Target, an AfsR/SARP family transcriptional regulator from Micromonospora: MGTPKQQLVLVMLALHGGRVVTTDALVDELWPEQPPRSAVANVRTYAGNLRRAFERQNGPTIVRLPGGYRIDLTDE

Starting design, an 85-residue minibinder: SQYEKIAALIRRIARRFRRLPADDEESTKYVKQFIAVLEFLKRFVAPSASADDDDDDDDDNRYLYNVLKEAIDDLKEIRRRFRRR

Predicted starting complex, target first:
Amino acid sequence: MGTPKQQLVLVMLALHGGRVVTTDALVDELWPEQPPRSAVANVRTYAGNLRRAFERQNGPTIVRLPGGYRIDLTDE
Amino acid sequence: SQYEKIAALIRRIARRFRRLPADDEESTKYVKQFIAVLEFLKRFVAPSASADDDDDDDDDNRYLYNVLKEAIDDLKEIRRRFRRR
Repeated sequence: MGTPKQQLVLVMLALHGGRVVTTDALVDELWPEQPPRSAVANVRTYAGNLRRAFERQNGPTIVRLPGGYRIDLTDE
Repeated sequence: SQYEKIAALIRRIARRFRRLPADDEESTKYVKQFIAVLEFLKRFVAPSASADDDDDDDDDNRYLYNVLKEAIDDLKEIRRRFRRR
């Protein structure tokens, strides 16, 4: 299922209830003190991994948008 | 470990939902959505019902699974409170 940081991305998206979570907000939660130079790319990778995992299980969809990400739940 | 950080965050969010007003439809939607996400995450970390004896990471997965189970149970009680209005 991926790393704890990837799991944190999932929890943050769910907490916001399908609203867009900005990339900056995700970076700040994952690395509160000193994000790596690749932080934005890492977040993109985590979201992609989650999206692919959910596709295999007919789970919720993670939508990438210009400013961030959101989770679309199938049972709304 | 980082699993403990995830567990602490999940518990903190569940406590936040416990404080939300029961009449708030937006809060009811968010609790329902959060439960659904936790149930999906729980499936990914669930111990195999079939015997998978090769996985040395079972203790970390079992720990997170139990935290998720407890959080889901708590959130379902919170959701039931919202419905009983």

The target site is largely helical and nonpolar, including P4, L8, L10, V11, M12, A14, L15 and F54, with P60 and L73 in loops. Its charged residues include K5, R19, E29 and D75.

All structures and outcomes here are computed, and nothing is measured in a lab. Each design makes swaps in the parent sequence, the best binder so far.

## Design 1

What does E26→R + F44→S, both in helix 2, do to the starting binder?

Prediction: Computed binding goes up. The start cannot be placed reliably on the target, so there are no old contacts to compare. Now S44 rests against target M1, while R26 has no lasting partner. Neither swap can be credited alone, and both enter the parent sequence.

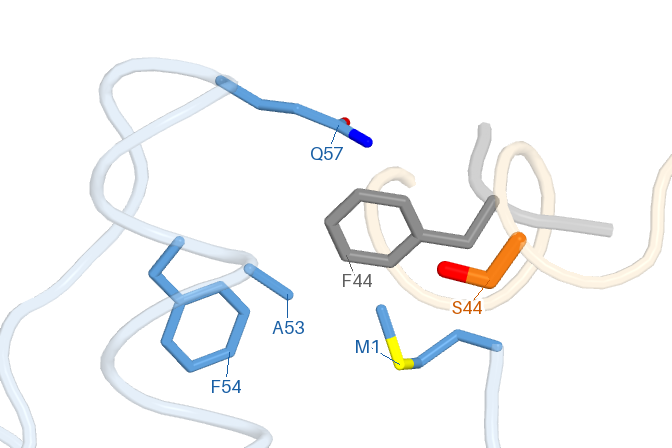
F44→S near target M1, A53, F54 and Q57, with the old side chain gray, the new one orange and target residues blue. Throughout, dashed lines are the polar contacts of just the one model drawn; the text goes by what most predictions agree on, which may be fewer bonds.

## Design 2

How does Q33→K + F34→I in helix 2 fare?

Prediction: The pair raises computed binding. K33 keeps the glutamine's contact with target L73 and adds a salt bridge to D75. I34 touches target A14, as the phenylalanine does, and also reaches L73. Helix 1 gains contacts with target V11, A14 and L15, although binder V37 leaves A14. Charge pairing and a better nonpolar fit may both contribute, and both swaps are carried forward.

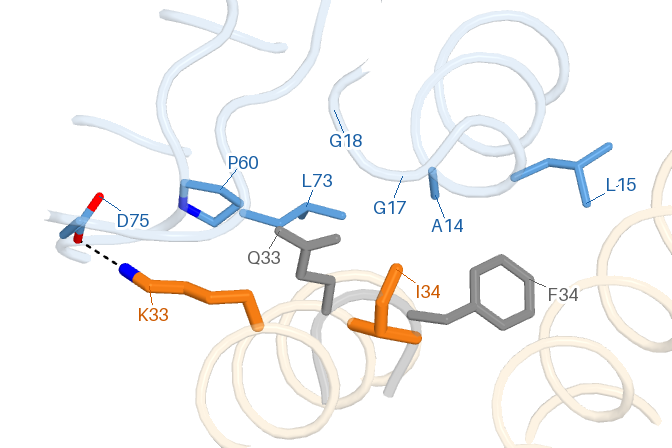
Q33→K + F34→I with target A14, L15, L73 and D75.

## Design 3

What follows from L64→K in helix 3?

Prediction: Computed binding goes down sharply, and the swap is dropped. L64 only grazes target Q7, yet with lysine the binder has no reliable placement. So faint a contact does not explain the loss. The leucine may instead support the binder's own fold.

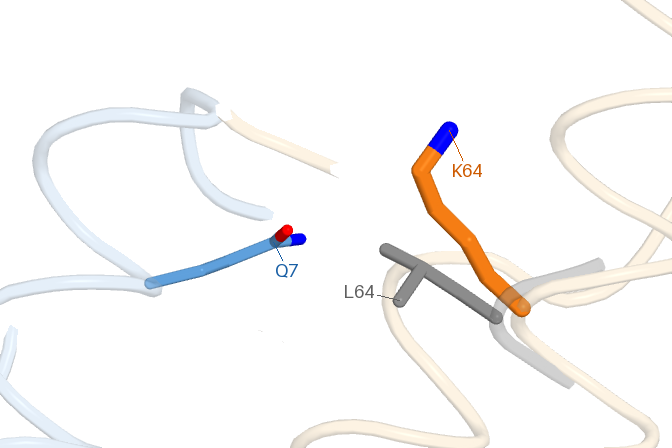
L64→K with target Q7.

## Design 4

What happens with R16→Q + S44→F, in helices 1 and 2?

Prediction: Computed binding goes down, so the parent sequence stands. Glutamine preserves the arginine's hydrogen bond to the backbone of target L15, and either residue at 44 lies against target M1. Binder K33 even gains a hydrogen bond to the backbone of target T74. These contacts leave the decline unexplained.

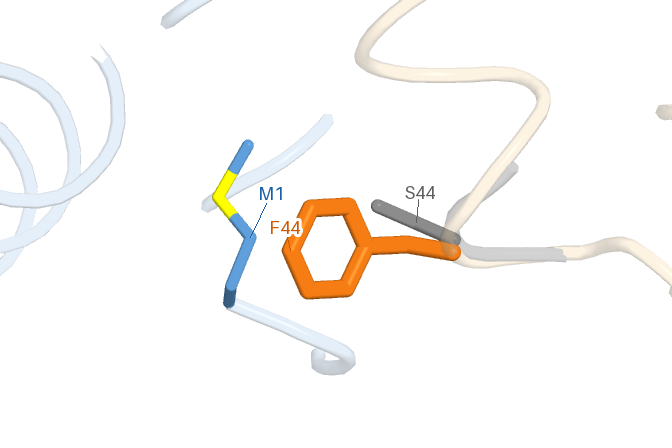
S44→F beside target M1.

## Design 5

Does K29→R + V37→A in helix 2 make a difference?

Prediction: It lowers computed binding, and neither swap is kept. Lysine and arginine at 29 both just brush target L73 and D75. V37 sits against target L10 and P60, which alanine scarcely reaches, so lost nonpolar packing is a plausible cause.

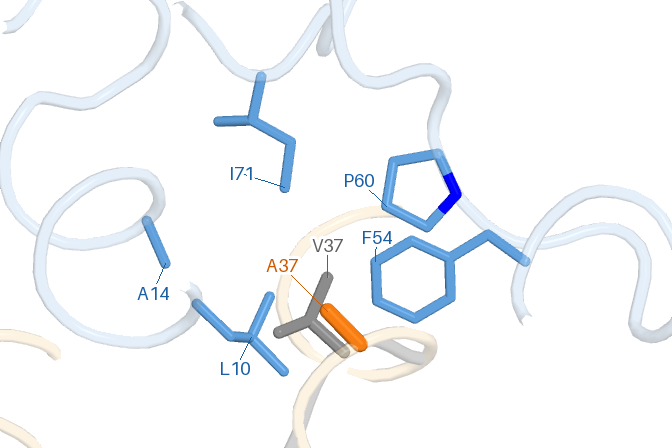
V37→A among target L10, F54 and P60.

## Design 6

What is the effect of K5→Q + K29→A, in helices 1 and 2?

Prediction: Computed binding holds about steady, and the parent sequence stays. Binder Q5 retains the lysine's contacts with target L8 and the E29 backbone, while a hydrogen bond replaces the salt bridge to E29. Binder position 29 remains marginal to the interface. That salt bridge appears replaceable.

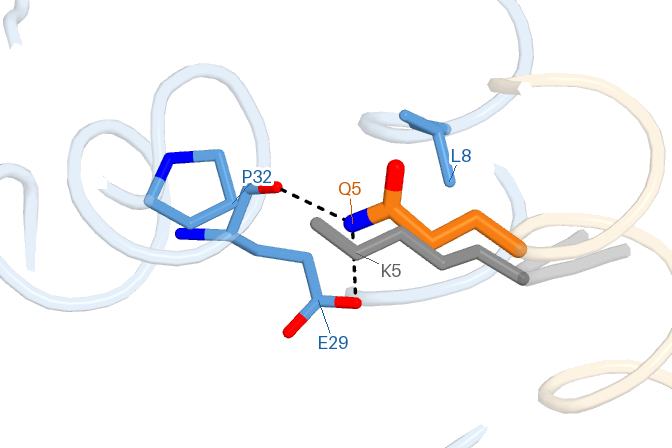
Binder K5→Q with target L8, E29 and P32.

## Design 7

Where does Y30→K in helix 2 lead?

Prediction: Computed binding goes up by a large margin, and K30 joins the parent sequence. Both side chains lie against target L73. The differences arise in helix 1, where I13 takes over from I10 on target V11 and F17 reaches target L73. Replacing a bulky ring with a flexible chain may let that helix settle more snugly.

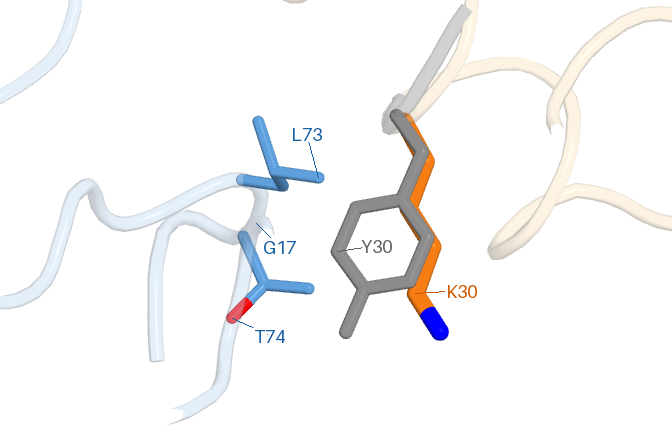
Y30→K near target G17, L73 and T74.

## Design 8

How does K30→A + I34→K in helix 2 compare?

Prediction: A steep fall in computed binding rules the pair out. A30 loses the lysine's contact with target L73. K34 also leaves L73, touching target A14 and L15 and hydrogen bonding to the A14 backbone. The helix 1 contacts gained in design 7 disappear. Shortening residue 30 and bringing a charge onto a nonpolar patch could each be costly.

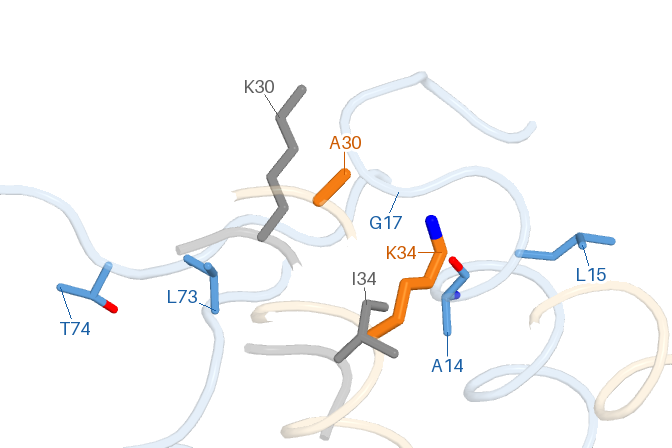
K30→A + I34→K with target A14, L15 and L73.

## Design 9

What comes of K33→L + V37→F in helix 2?

Prediction: Computed binding goes far down, and both swaps are discarded. L33 still touches target L73 but gives up T74 and the salt bridge to D75. F37 trades target L10 for I71 and L73, while binder F17 and I34 lose their hold on L73. The missing charge, crowding by the ring, or both may be responsible.

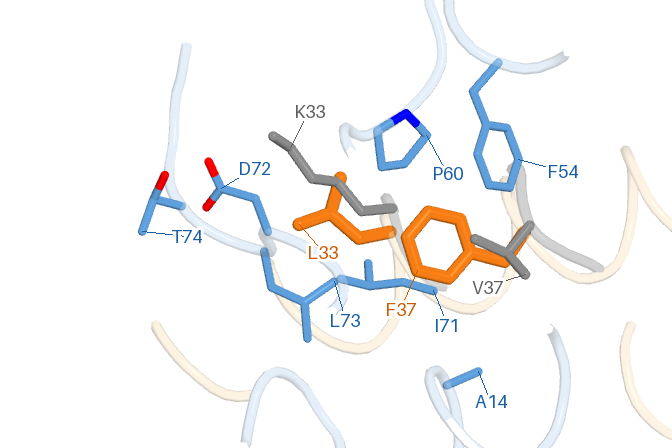
K33→L + V37→F among target F54, P60, I71 and L73.

## Design 10

What about I13→Y + V37→F, in helices 1 and 2?

Prediction: The loss in computed binding is large, and the parent sequence is retained. Unlike isoleucine, Y13 misses target V11 and A14, keeping L15 and hydrogen bonding to H16. F37 again reaches target I71 and L73. The binder shifts, and its R12 and R16 lose their contacts with target L15. The rings may be too large for these positions, though their effects cannot be separated.

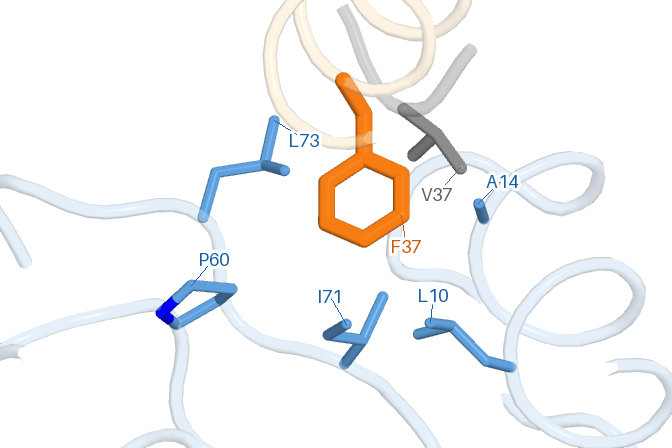
V37→F near target L10, P60, I71 and L73, with the old binder overlaid on the new pose.

## Design 11

Does L9→I + S48→D, in helices 1 and 2, change anything?

Prediction: Computed binding stays roughly level, and neither swap is adopted. I9 covers target V11 and M12 as leucine does, and adds L15. Neither residue at 48 has a steady partner. A similar nonpolar side chain seems to serve equally well at 9.

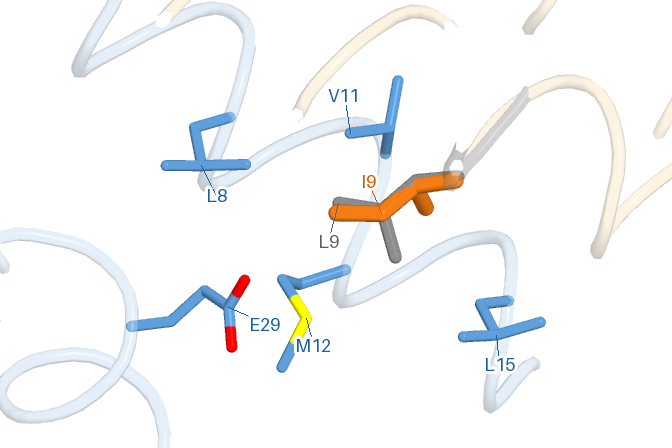
L9→I with target V11, M12 and L15.

## Design 12

What results from Q2→D + P47→A, in helices 1 and 2?

Prediction: Computed binding goes up, and both swaps pass into the parent sequence. Q2 touches only target P4, whereas D2 also meets target L8 and forms a salt bridge with target K5. The binder's own K5 loses its salt bridge to target E29. Residue 47 has no steady contact before or after, so the new charge pair is a likely contributor, though removing proline could also affect the helix.

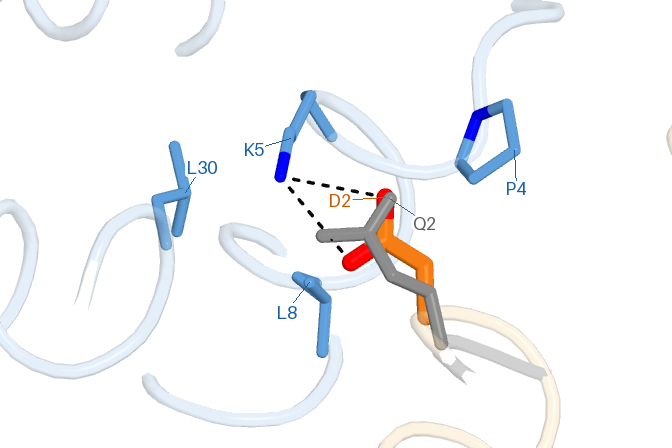
Q2→D beside target P4, K5 and L8.

## Design 13

What does I6→T in helix 1 do?

Prediction: It brings computed binding down and is set aside. Isoleucine lies against target P4 and L8, while threonine meets V11 instead. Binder R16 also loses its hydrogen bond to the backbone of target G17. A smaller, more polar side chain probably covers this nonpolar surface less well.

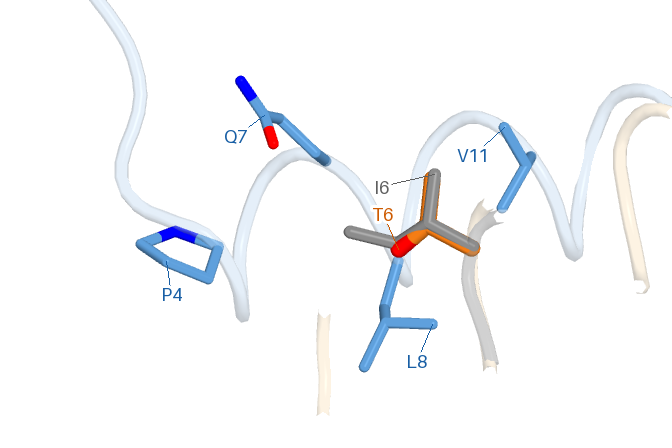
I6→T with target P4, Q7, L8 and V11.

## Design 14

How does the helix 1 combination I6→T + R16→Q perform?

Prediction: Again computed binding goes down, leaving the parent sequence in place. T6 only skims target P4, L8 and V11. Q16 avoids the arginine's closeness to positively charged target R19 and keeps the backbone bond to L15, but lacks the one to G17. Any relief of repulsion appears too small to offset the losses.

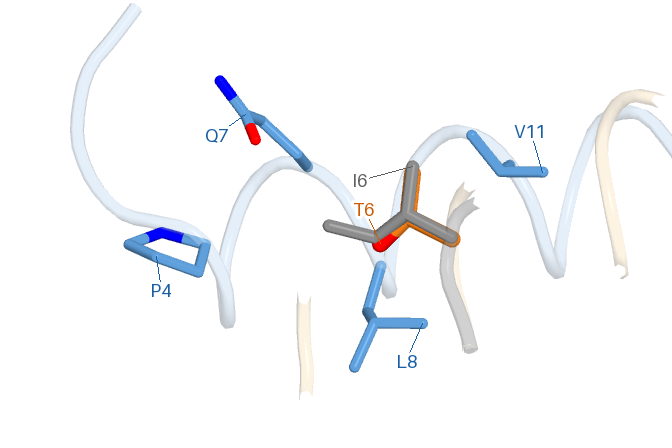
I6→T, as part of this pair, near target P4, L8 and V11.

## Design 15

What is the outcome of K5→N + F17→Q in helix 1?

Prediction: Computed binding is about unchanged, and the swaps are not kept. N5 scarcely reaches the lysine's partners, target L8 and E29, and Q17 loses the ring's contact with target L73. These contacts seem dispensable, which suggests that F17 packing alone does not account for design 7.

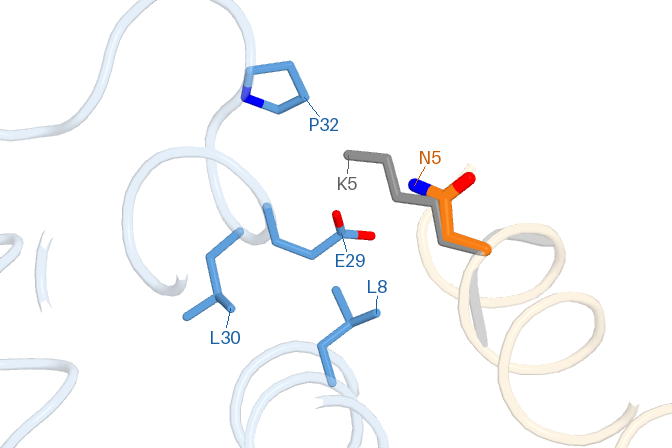
Binder K5→N with target L8, E29 and P32.

## Design 16

What follows from I13→S + S48→D, in helices 1 and 2?

Prediction: Computed binding goes down steeply, and the pair is rejected. S13 keeps target L15 but loses V11 and A14. The binder moves, and its I6 comes off target P4. Residue 48 merely brushes the target either way. Since S48→D is tolerated in design 11, losing the isoleucine is the likelier cause.

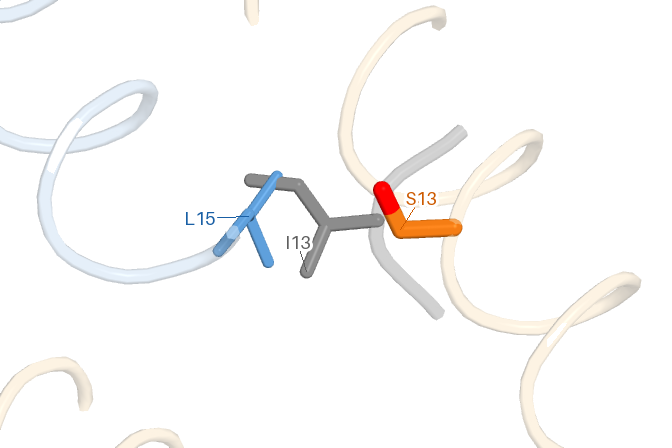
I13→S beside target L15, with the old binder overlaid on the new pose.

## Design 17

What does K29→R in helix 2 do alone?

Prediction: Computed binding remains much the same, so the parent sequence stands. Lysine grazes target L73, while arginine forms a salt bridge with target E76, perhaps too exposed to water to add much. Although the parent sequence differs, this points to V37→A as the liability in design 5.

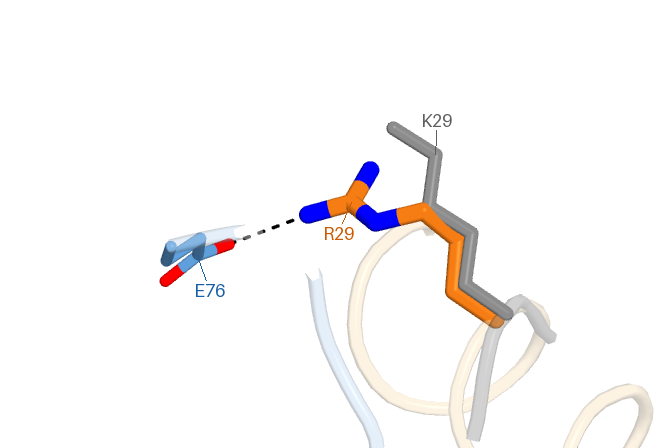
K29→R with target E76.

## The resulting binder

Design 12 is the best overall, with computed binding far above the start and a confidently predicted interface. It carries Q2→D + E26→R + Y30→K + Q33→K + F34→I + F44→S + P47→A.

Its sequence: SDYEKIAALIRRIARRFRRLPADDERSTKKVKKIIAVLEFLKRSVAASASADDDDDDDDDNRYLYNVLKEAIDDLKEIRRRFRRR

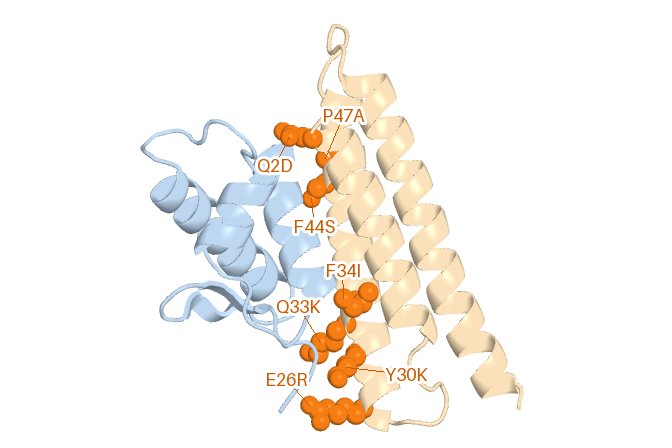
The whole complex, with the target pale blue, the binder pale orange and side chains that differ from the start as orange spheres.

## What this target wants

The predictions favor a core of medium-sized aliphatic side chains. In binder helix 1, I6 covers target P4 and L8, leucine or isoleucine at 9 covers V11 and M12, and I13 covers V11, A14 and L15. In helix 2, I34 meets target A14 and L73, and V37 meets L10 and P60. Binder F40 also lies against target L10, A53, F54 and Q57, though no swap tests it.

Around that core, they favor lysine over tyrosine at binder position 30, the clearest gain from a single swap. They also favor complementary charges, with binder D2 facing target K5 and binder K33 facing target D75, though each arrives with a second swap. Binder R16 hydrogen bonds to the target backbone and is best retained, while binder positions 5, 17, 29 and 48 appear tolerant.

Computed binding drops with threonine at binder position 6, and sharply with lysine at 64 despite that position's slight contact. Paired swaps further suggest avoiding small or aromatic residues at 13 and 37, a positive charge at 34, and loss of the lysines at 30 and 33.